Designing a minibinder against a Ditylenchus NTF2-related export protein

The target is an NTF2-related export protein from Ditylenchus, or possibly one domain of it.

Target sequence: MSSLAAKRSEDEEICQDASKFMALYNDLADIRRSRIGLIYDADDATLLWNGNVIRGTQEITGFWNALPTTQHELSYMDAHLMDPSSASKNLVVQVMGTVSLGGISRAYNQVLILVSLAGNYKIKSDCMRLLNKIVVL

Starting binder sequence: SKAQKEIDKLFEQAQKIHERYKKNKDEEKFAKDKEKLEKDLEKFKKKYKGKLKLYVGYIDVIKQFVS

Predicted starting complex, target first:
């Protein structure tokens, strides 16, 4: 009973952290894209975007800036500690949603590994996959 | 950049193909327009081979519009 209440409070805190991070991510990707490299781990970050592997923050920023304008809508998010026994508070974040490109929305899945560095979360691994084509009425 | 302007035009081409097919459902016209776009994409890939990693995501998006 008491361990259930403590576990729920920890899960809520993790989900709040992940929710704030994903709001920042989508704002950068959709509105302030030139700054998106700032949320990736400067030392070692990988983006796997719809089967395309891009390594390093400079290359990831260039990749994002070359894409047409996006608009992401978050539908589902789940988050948990990667290793609850570790002093590092690394997060696994799972996202489902839709992304609009040129007036067409596509369903997507996304999994991020976030590391905590100097009090801020940074992306170490970003895996995004566009799913089936969705026609917007 | 020159490459960016060219792939933006390819995206506009893909958008027009998509909208025309959505409107008229002309399968033969769509197939011909798609074939031309695919040839133009291959020319782009050859012309900008050294920068191709930058545009792989954009190319995927363009292809999705005519799939």
């Amino acid at each position: 009973m008491s361990s259930l209440a403590a576990k729920r409070s920890e899960d809520e805190e993790i989900c709040q952290d992940a929710s704030k991070f994903m709001a920042l991510y989508n704002d950068l990707a959709d509105i302030r894209r030139s700054r998106i490299g700032l949320i990736y781990d400067a030392d070692d970050a990988t983006l796997l975007w719809n089967g395309n592997v891009i390594r390093g923050t400079q290359e990831i920023t260039g990749f994002w800036n070359a894409l047409p304008t996006t608009q992401h809508e978050l539908s589902y998010m789940d988050a948990h500690l990667m290793d609850p026994s570790s002093a590092s508070k690394n997060l696994v974040v799972q996202v489902m949603g839709t992304v609009s490109l040129g007036g067409i929305s596509r369903a997507y899945n996304q999994v991020l590994i976030l590391v905590s560095l100097a009090g801020n979360y940074k992306i170490k691994s970003d895996c995004m996959r566009l799913l089936n084509k969705i026609v917007v009425l | 950049s020159k490459a960016q302007k060219e792939i933006d035009k390819l995206f506009e081409q893909a958008q027009k193909i998509h909208e025309r097919y959505k409107k008229n459902k002309d399968e033969e016209k769509f197939a011909k327009d798609k074939e031309k776009l695919e040839k133009d994409l291959e020319k782009f890939k050859k012309k900008y081979k050294g920068k191709l990693k930058l545009y792989v995501g954009y190319i995927d998006v363009i292809k999705q519009f005519v799939s």

Every structure here, and every judgement that a mutation strengthens, weakens or preserves binding, is computed rather than measured.

1. If we mutate the binder's glutamine 15 to alanine and phenylalanine 65 to isoleucine, should we expect an improvement? Result: No, expect a decline. In helix 3, Phe65 rests against target Leu101, Gly102 and Ile104, whereas the smaller Ile65 reaches only Ile104. In helix 1, Ala15 loses the glutamine's faint contact with target Gly102. Either loss could matter, and the starting design remains the parent sequence.

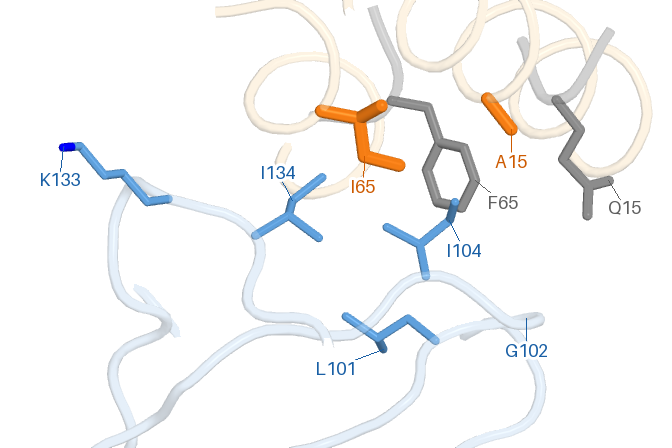
Phenylalanine 65 to isoleucine and glutamine 15 to alanine, with old side chains gray, new ones orange, and target residues, including Leu101, Gly102 and Ile104, blue. Only one of the repeated predictions is pictured each time, with dashes for its possible hydrogen bonds; a bond that most other predictions lack is treated as absent in the text.

2. How do glutamine 4 to arginine, isoleucine 7 to leucine and leucine 54 to lysine affect complex formation? Result: Formation is predicted to be favoured. Arg4 gives up a hydrogen bond to the backbone of target Ala66, Leu7 makes no lasting contact, and Lys54 only grazes the target helix where leucine lay against Gly62. Elsewhere, binder Asp60 gains contact with target Trp49 and a hydrogen bond to Asn50, and binder Val61 meets target Pro68, so the benefit may be indirect. All three mutations enter the parent sequence.

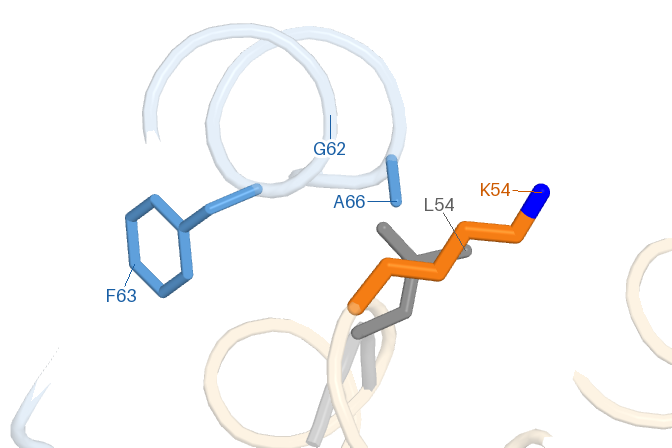
Leucine 54 to lysine, beside target Gly62, Phe63 and Ala66.

3. Is complex formation favoured or disfavoured by tyrosine 58 to tryptophan with phenylalanine 65 to valine? Result: Strongly disfavoured, in the prediction. In the parent sequence, Tyr58 lies against target Pro68, and Phe65 against target Leu101, Gly103 and Ile104. Enlarging one side chain while shrinking the other may spoil the fit of helix 3, but the candidate cannot be placed reliably, so its contacts are unknown.

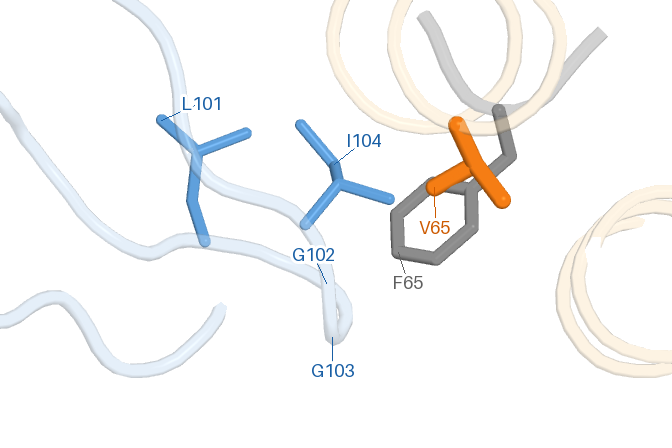
Phenylalanine 65 to valine, near target Leu101 through Ile104.

4. Does valine 56 to arginine give a stronger binder, a weaker binder or no change? Result: A weaker binder is predicted. Val56, in helix 3, contacts target Asn52 and Phe63. Arginine keeps Asn52 and adds a hydrogen bond to the backbone of target Val53, but leaves Phe63. Binder Asp60 and Phe65 also lose target Trp49 and Gly103, respectively. In this setting, the lost packing seems to outweigh the new bond.

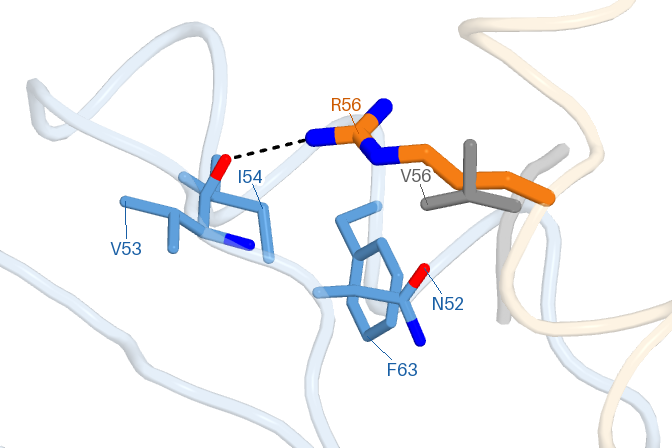
Valine 56 to arginine, with target Asn52, Val53, Ile54 and Phe63.

5. Is the combination of glutamate 27 to lysine, valine 56 to isoleucine and phenylalanine 65 to asparagine harmful or helpful? Result: Harmful, as modelled. Position 27, in helix 2, stays off the target. Ile56 loses target Phe63, while Asn65 keeps target Ile104 but loses Leu101 and Gly103. A polar amide may suit this nonpolar patch poorly, though its effect is not isolated.

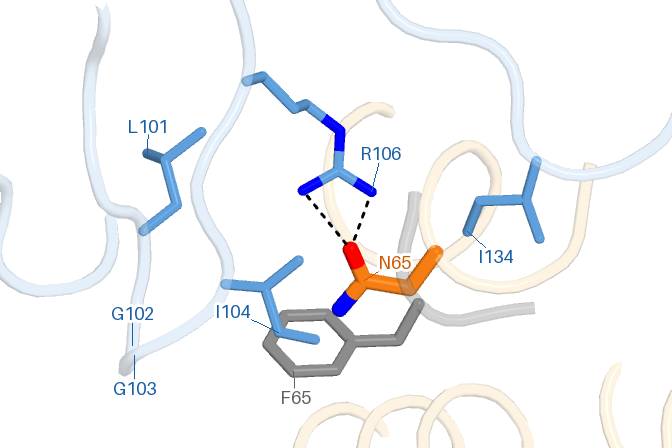
Phenylalanine 65 to asparagine, near target Leu101 through Ile104 and Arg106.

6. If we introduce phenylalanine 65 to isoleucine alone, should we expect the binder to improve? Result: Yes, improvement expected. Ile65 keeps target Ile104 and trades Leu101 and Gly103 for Gly102. A compact, branched hydrocarbon may fit here better than a ring. This suggests that alanine 15 is the liability in candidate 1, although the parent sequences differ. Ile65 is carried forward.

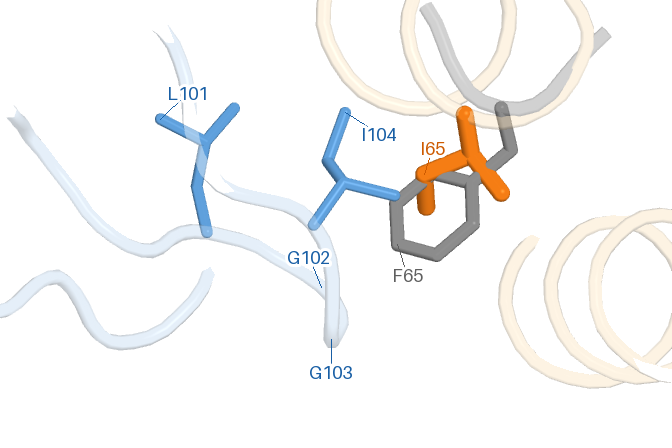
Phenylalanine 65 to isoleucine, near target Leu101 through Ile104.

7. What happens to complex formation with phenylalanine 11 to tyrosine, histidine 18 to isoleucine and lysine 54 to glutamate? Result: It is predicted to be strongly disfavoured. Tyr11 gains a hydrogen bond to the backbone of target Gly102 but loses Pro68. Further along helix 1, Ile18 drops the histidine's contact with target Ile104, and in helix 3, Glu54 has only a tenuous hold on target Ala66. Each mutation gives up some packing, so none can be blamed alone.

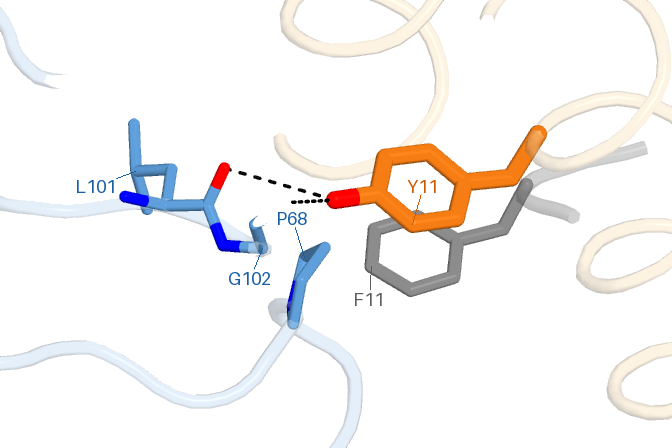
Phenylalanine 11 to tyrosine, with target Pro68, Leu101 and Gly102.

8. Do phenylalanine 11 to leucine, glutamine 15 to serine and valine 56 to methionine favour or disfavour the complex? Result: They are predicted to disfavour it. In the parent sequence, Gln15 hydrogen-bonds to the backbone of target Gly102, and serine is probably too short to do so. Leu11 loses target Pro68, Met56 loses target Phe63, and binder Asp60 parts from target Trp49 and Asn50. The cost may be shared.

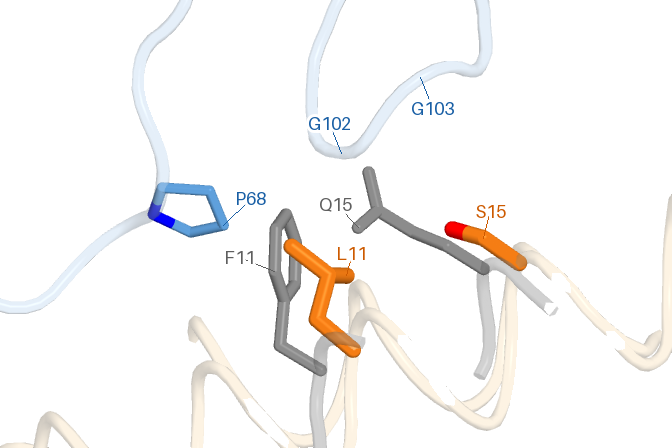
Phenylalanine 11 to leucine and glutamine 15 to serine, with target Pro68, Gly102 and Gly103.

9. Where does glutamate 19 to asparagine with valine 56 to arginine belong: stronger binder, weaker binder or no change? Result: Stronger binder, by prediction. Arg56 bonds to the backbone of target Val53 and, unlike in candidate 4, keeps both Asn52 and Phe63. Asn19 only brushes target Ile104, but helix 1 gains elsewhere: Arg4 bonds to the backbone of target Leu67, Phe11 meets target Leu101, and Gln15 meets target Ile104. These gains apparently outweigh contacts lost by binder Lys54 and Asp60. Arginine's value may depend on Asn19, Ile65 or both. The two mutations join the parent sequence.

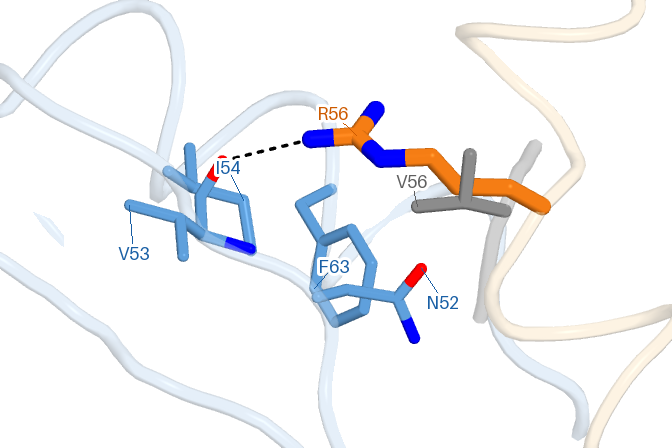
Valine 56 to arginine, beside target Asn52, Val53, Ile54 and Phe63.

10. Is arginine 4 to methionine with glycine 57 to valine harmful or helpful? Result: Very harmful, as modelled. Methionine's side chain cannot replace Arg4's hydrogen bonds to the backbone of target Asn65 and Leu67. Gly57, in helix 3, lies just within reach of target Trp49, Asn52, Phe63 and Leu67, where valine may lack room. With no dependable model of the complex, both explanations are inferences.

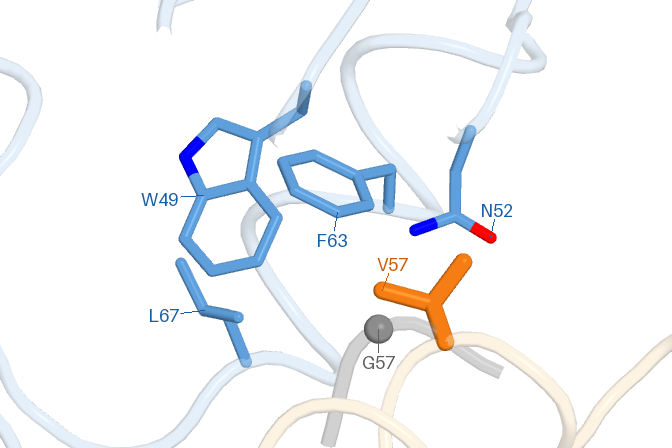
Glycine 57 to valine, facing target Trp49, Asn52, Phe63 and Leu67.

11. Should we expect arginine 56 to threonine to improve the binder? Result: No, expect a decline. Threonine hydrogen-bonds to target Asn52 but gives up the packing against Asn52 and Phe63 and the bond to the Val53 backbone. It is probably too short to span the surface that arginine covers.

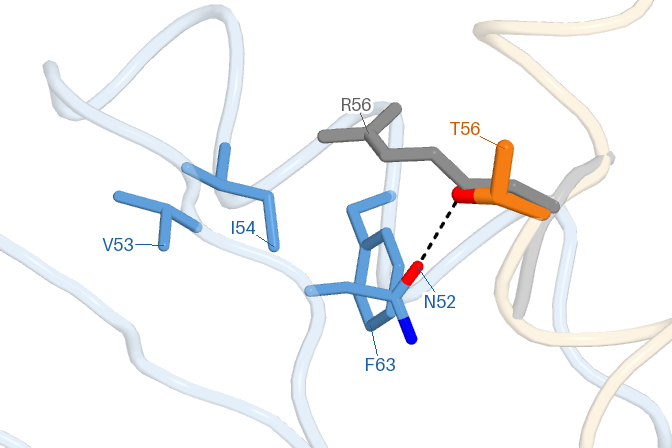
Arginine 56 to threonine, with target Asn52, Val53, Ile54 and Phe63.

12. How does complex formation respond to arginine 4 to lysine, phenylalanine 11 to tyrosine and tyrosine 58 to isoleucine? Result: It is predicted to be strongly disfavoured. Lys4 keeps the positive charge but loses the bonds to the target backbone, which may need arginine's longer, forked side chain. Tyr11 loses target Leu101, while Ile58 retains target Pro68. Binder Gln15 also comes away from target Gly102 and Ile104. New hydrogen bonds to target Arg106 apparently fail to compensate, and no single cause is isolated.

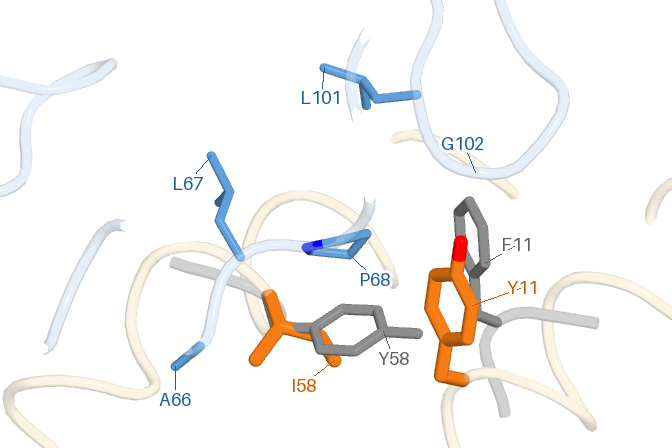
Phenylalanine 11 to tyrosine and tyrosine 58 to isoleucine, near target Pro68, Leu101 and Gly102.

13. Is the complex favoured or disfavoured by arginine 56 to serine, glycine 57 to threonine and valine 61 to phenylalanine? Result: Heavily disfavoured, by computation. In the parent sequence, Val61 nestles against target Trp49, Pro68 and Leu101. Added bulk at 57 and 61 could push helix 3 away, while serine lacks arginine's reach. The candidate's placement is too uncertain to confirm this.

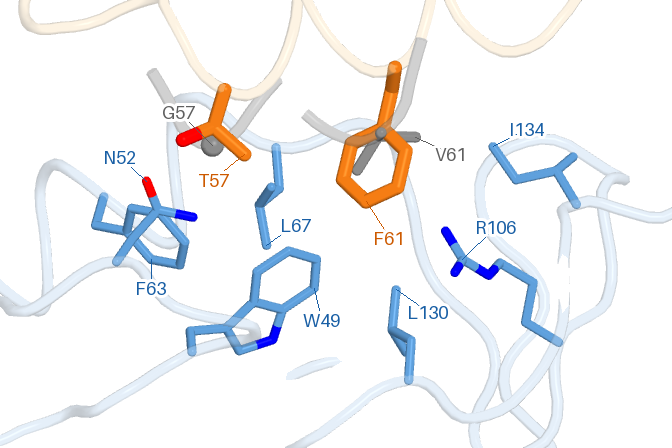
Valine 61 to phenylalanine and glycine 57 to threonine, near target Trp49, Asn52, Phe63 and Leu67.

14. Does glycine 57 to valine alone make the binder stronger, weaker or no different? Result: Much weaker binding is predicted. Again no reliable bound arrangement emerges, so this mutation could by itself account for candidate 10. The light contacts of Gly57 probably reflect a close approach to the target that leaves little space for a side chain.

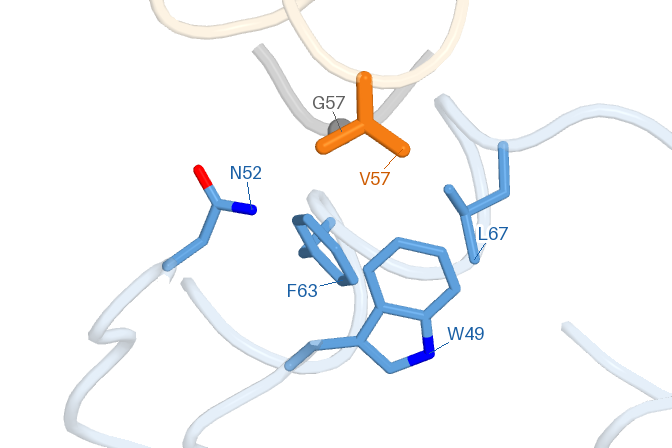
Glycine 57 to valine, with target Trp49, Asn52, Phe63 and Leu67.

15. Is glutamine 15 to phenylalanine harmful or helpful? Result: Very harmful, according to the prediction. The ring still meets target Ile104 but cannot donate a hydrogen bond to the Gly102 backbone. Binder Phe11 also loses target Pro68, and binder Arg4 and Gln64 lose bonds to target Asn65 and Asn132, respectively. The glutamine's amide may help hold the wider interface in register.

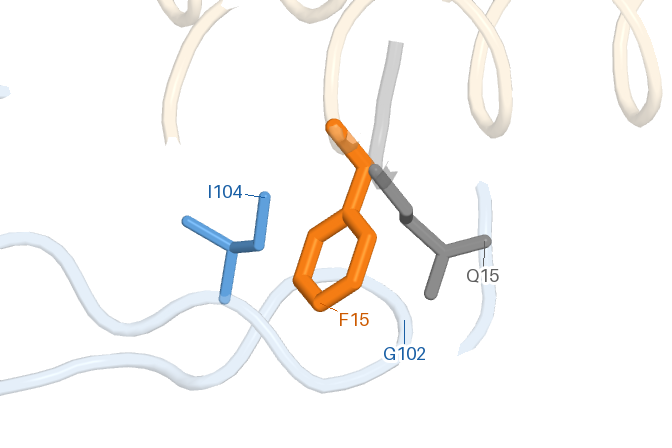
Glutamine 15 to phenylalanine, beside target Gly102 and Ile104.

16. If we mutate lysine 36 to glutamine, should we expect an improvement? Result: No, expect no meaningful change. Neither side chain at this helix 2 position engages the target, so the charge seems dispensable. The parent sequence is kept.

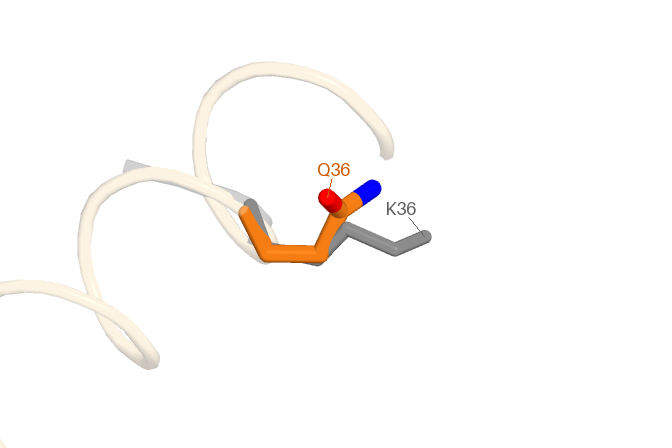
Lysine 36 to glutamine, with no target residue close enough to draw.

17. What do lysine 29 to glutamine and tyrosine 48 to phenylalanine do to complex formation? Result: They are predicted to leave it essentially unaffected. Position 29 in helix 2 and position 48 in a loop have no persistent target contact before or after. Binder Ser67 loses its hydrogen bond to target Asn132, apparently at little cost. Neither mutation is retained.

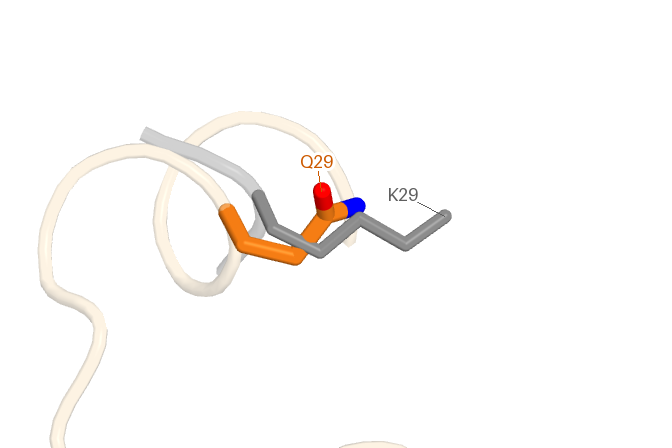
Lysine 29 to glutamine, with no target residue in drawing range.

18. Is complex formation favoured or disfavoured by phenylalanine 11 to leucine, lysine 22 to glutamine and lysine 25 to glycine? Result: Neither; it is predicted to stay about the same. Leu11 keeps target Gly102 but loses Pro68 and Leu101, while positions 22 and 25 remain off the interface. The ring at 11 therefore seems inessential here, hinting that the other mutations drive the decline in candidate 8. The parent sequence stands.

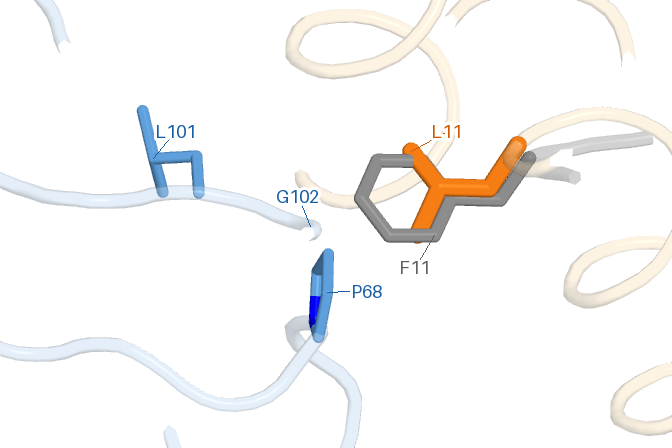
Phenylalanine 11 to leucine, with target Pro68, Leu101 and Gly102.

19. Does lysine 25 to glycine alone give a stronger binder, a weaker binder or no change? Result: No real change is predicted. This loop position stays clear of the target. Binder Gln64 and Ser67 lose their hydrogen bonds to target Asn132, suggesting that these add little. The mutation is not adopted.

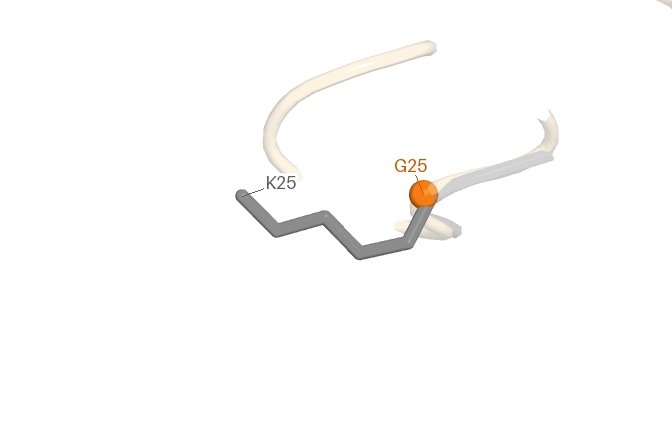
Lysine 25 to glycine, with no target residue near enough to show.

The best design is candidate 9, which is predicted to bind far better than the start and has a confidently modelled interface. It carries glutamine 4 to arginine, isoleucine 7 to leucine, glutamate 19 to asparagine, leucine 54 to lysine, valine 56 to arginine and phenylalanine 65 to isoleucine.

Final binder sequence: SKARKELDKLFEQAQKIHNRYKKNKDEEKFAKDKEKLEKDLEKFKKKYKGKLKKYRGYIDVIKQIVS

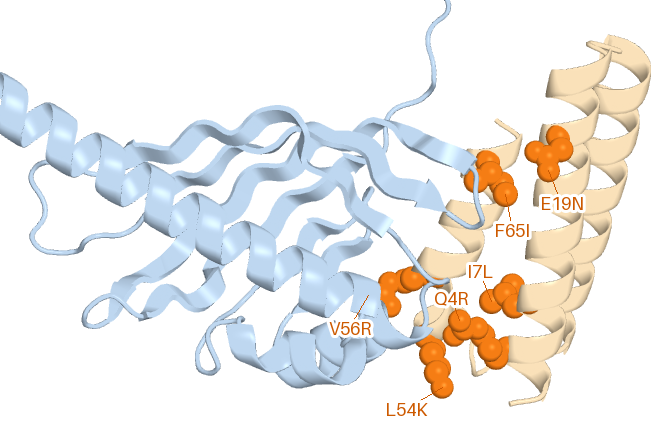
The whole final complex, with the target pale blue, the binder pale orange and side chains that differ from the start as orange spheres.

The predictions favour a binder that meets this target with helices 1 and 3. On helix 3, they favour glycine at 57, facing target Trp49 and Phe63, and isoleucine at 65, against target Ile104. Arginine suits 56 when it can both bond to the target Val53 backbone and keep Phe63. The best design also sets Tyr55, Tyr58 and Val61 against nonpolar target surface, with Asp60 and Gln64 bonding to target Asn52 and Arg106, though none of these is tested alone.

On helix 1, the predictions favour glutamine at 15 and, less certainly, arginine at 4, both donating hydrogen bonds to the target backbone. Position 11 appears to accept phenylalanine or leucine, and His18 adds contact with target Ile104. The mutations to avoid are branched side chains at 57, phenylalanine at 15 and threonine at 56. Tyrosine at 11, asparagine at 65 and extra bulk at 58 or 61 are suspect, but appear only in combinations. Replacing the lysines at 22, 25, 29 or 36 is expected to do little for binding.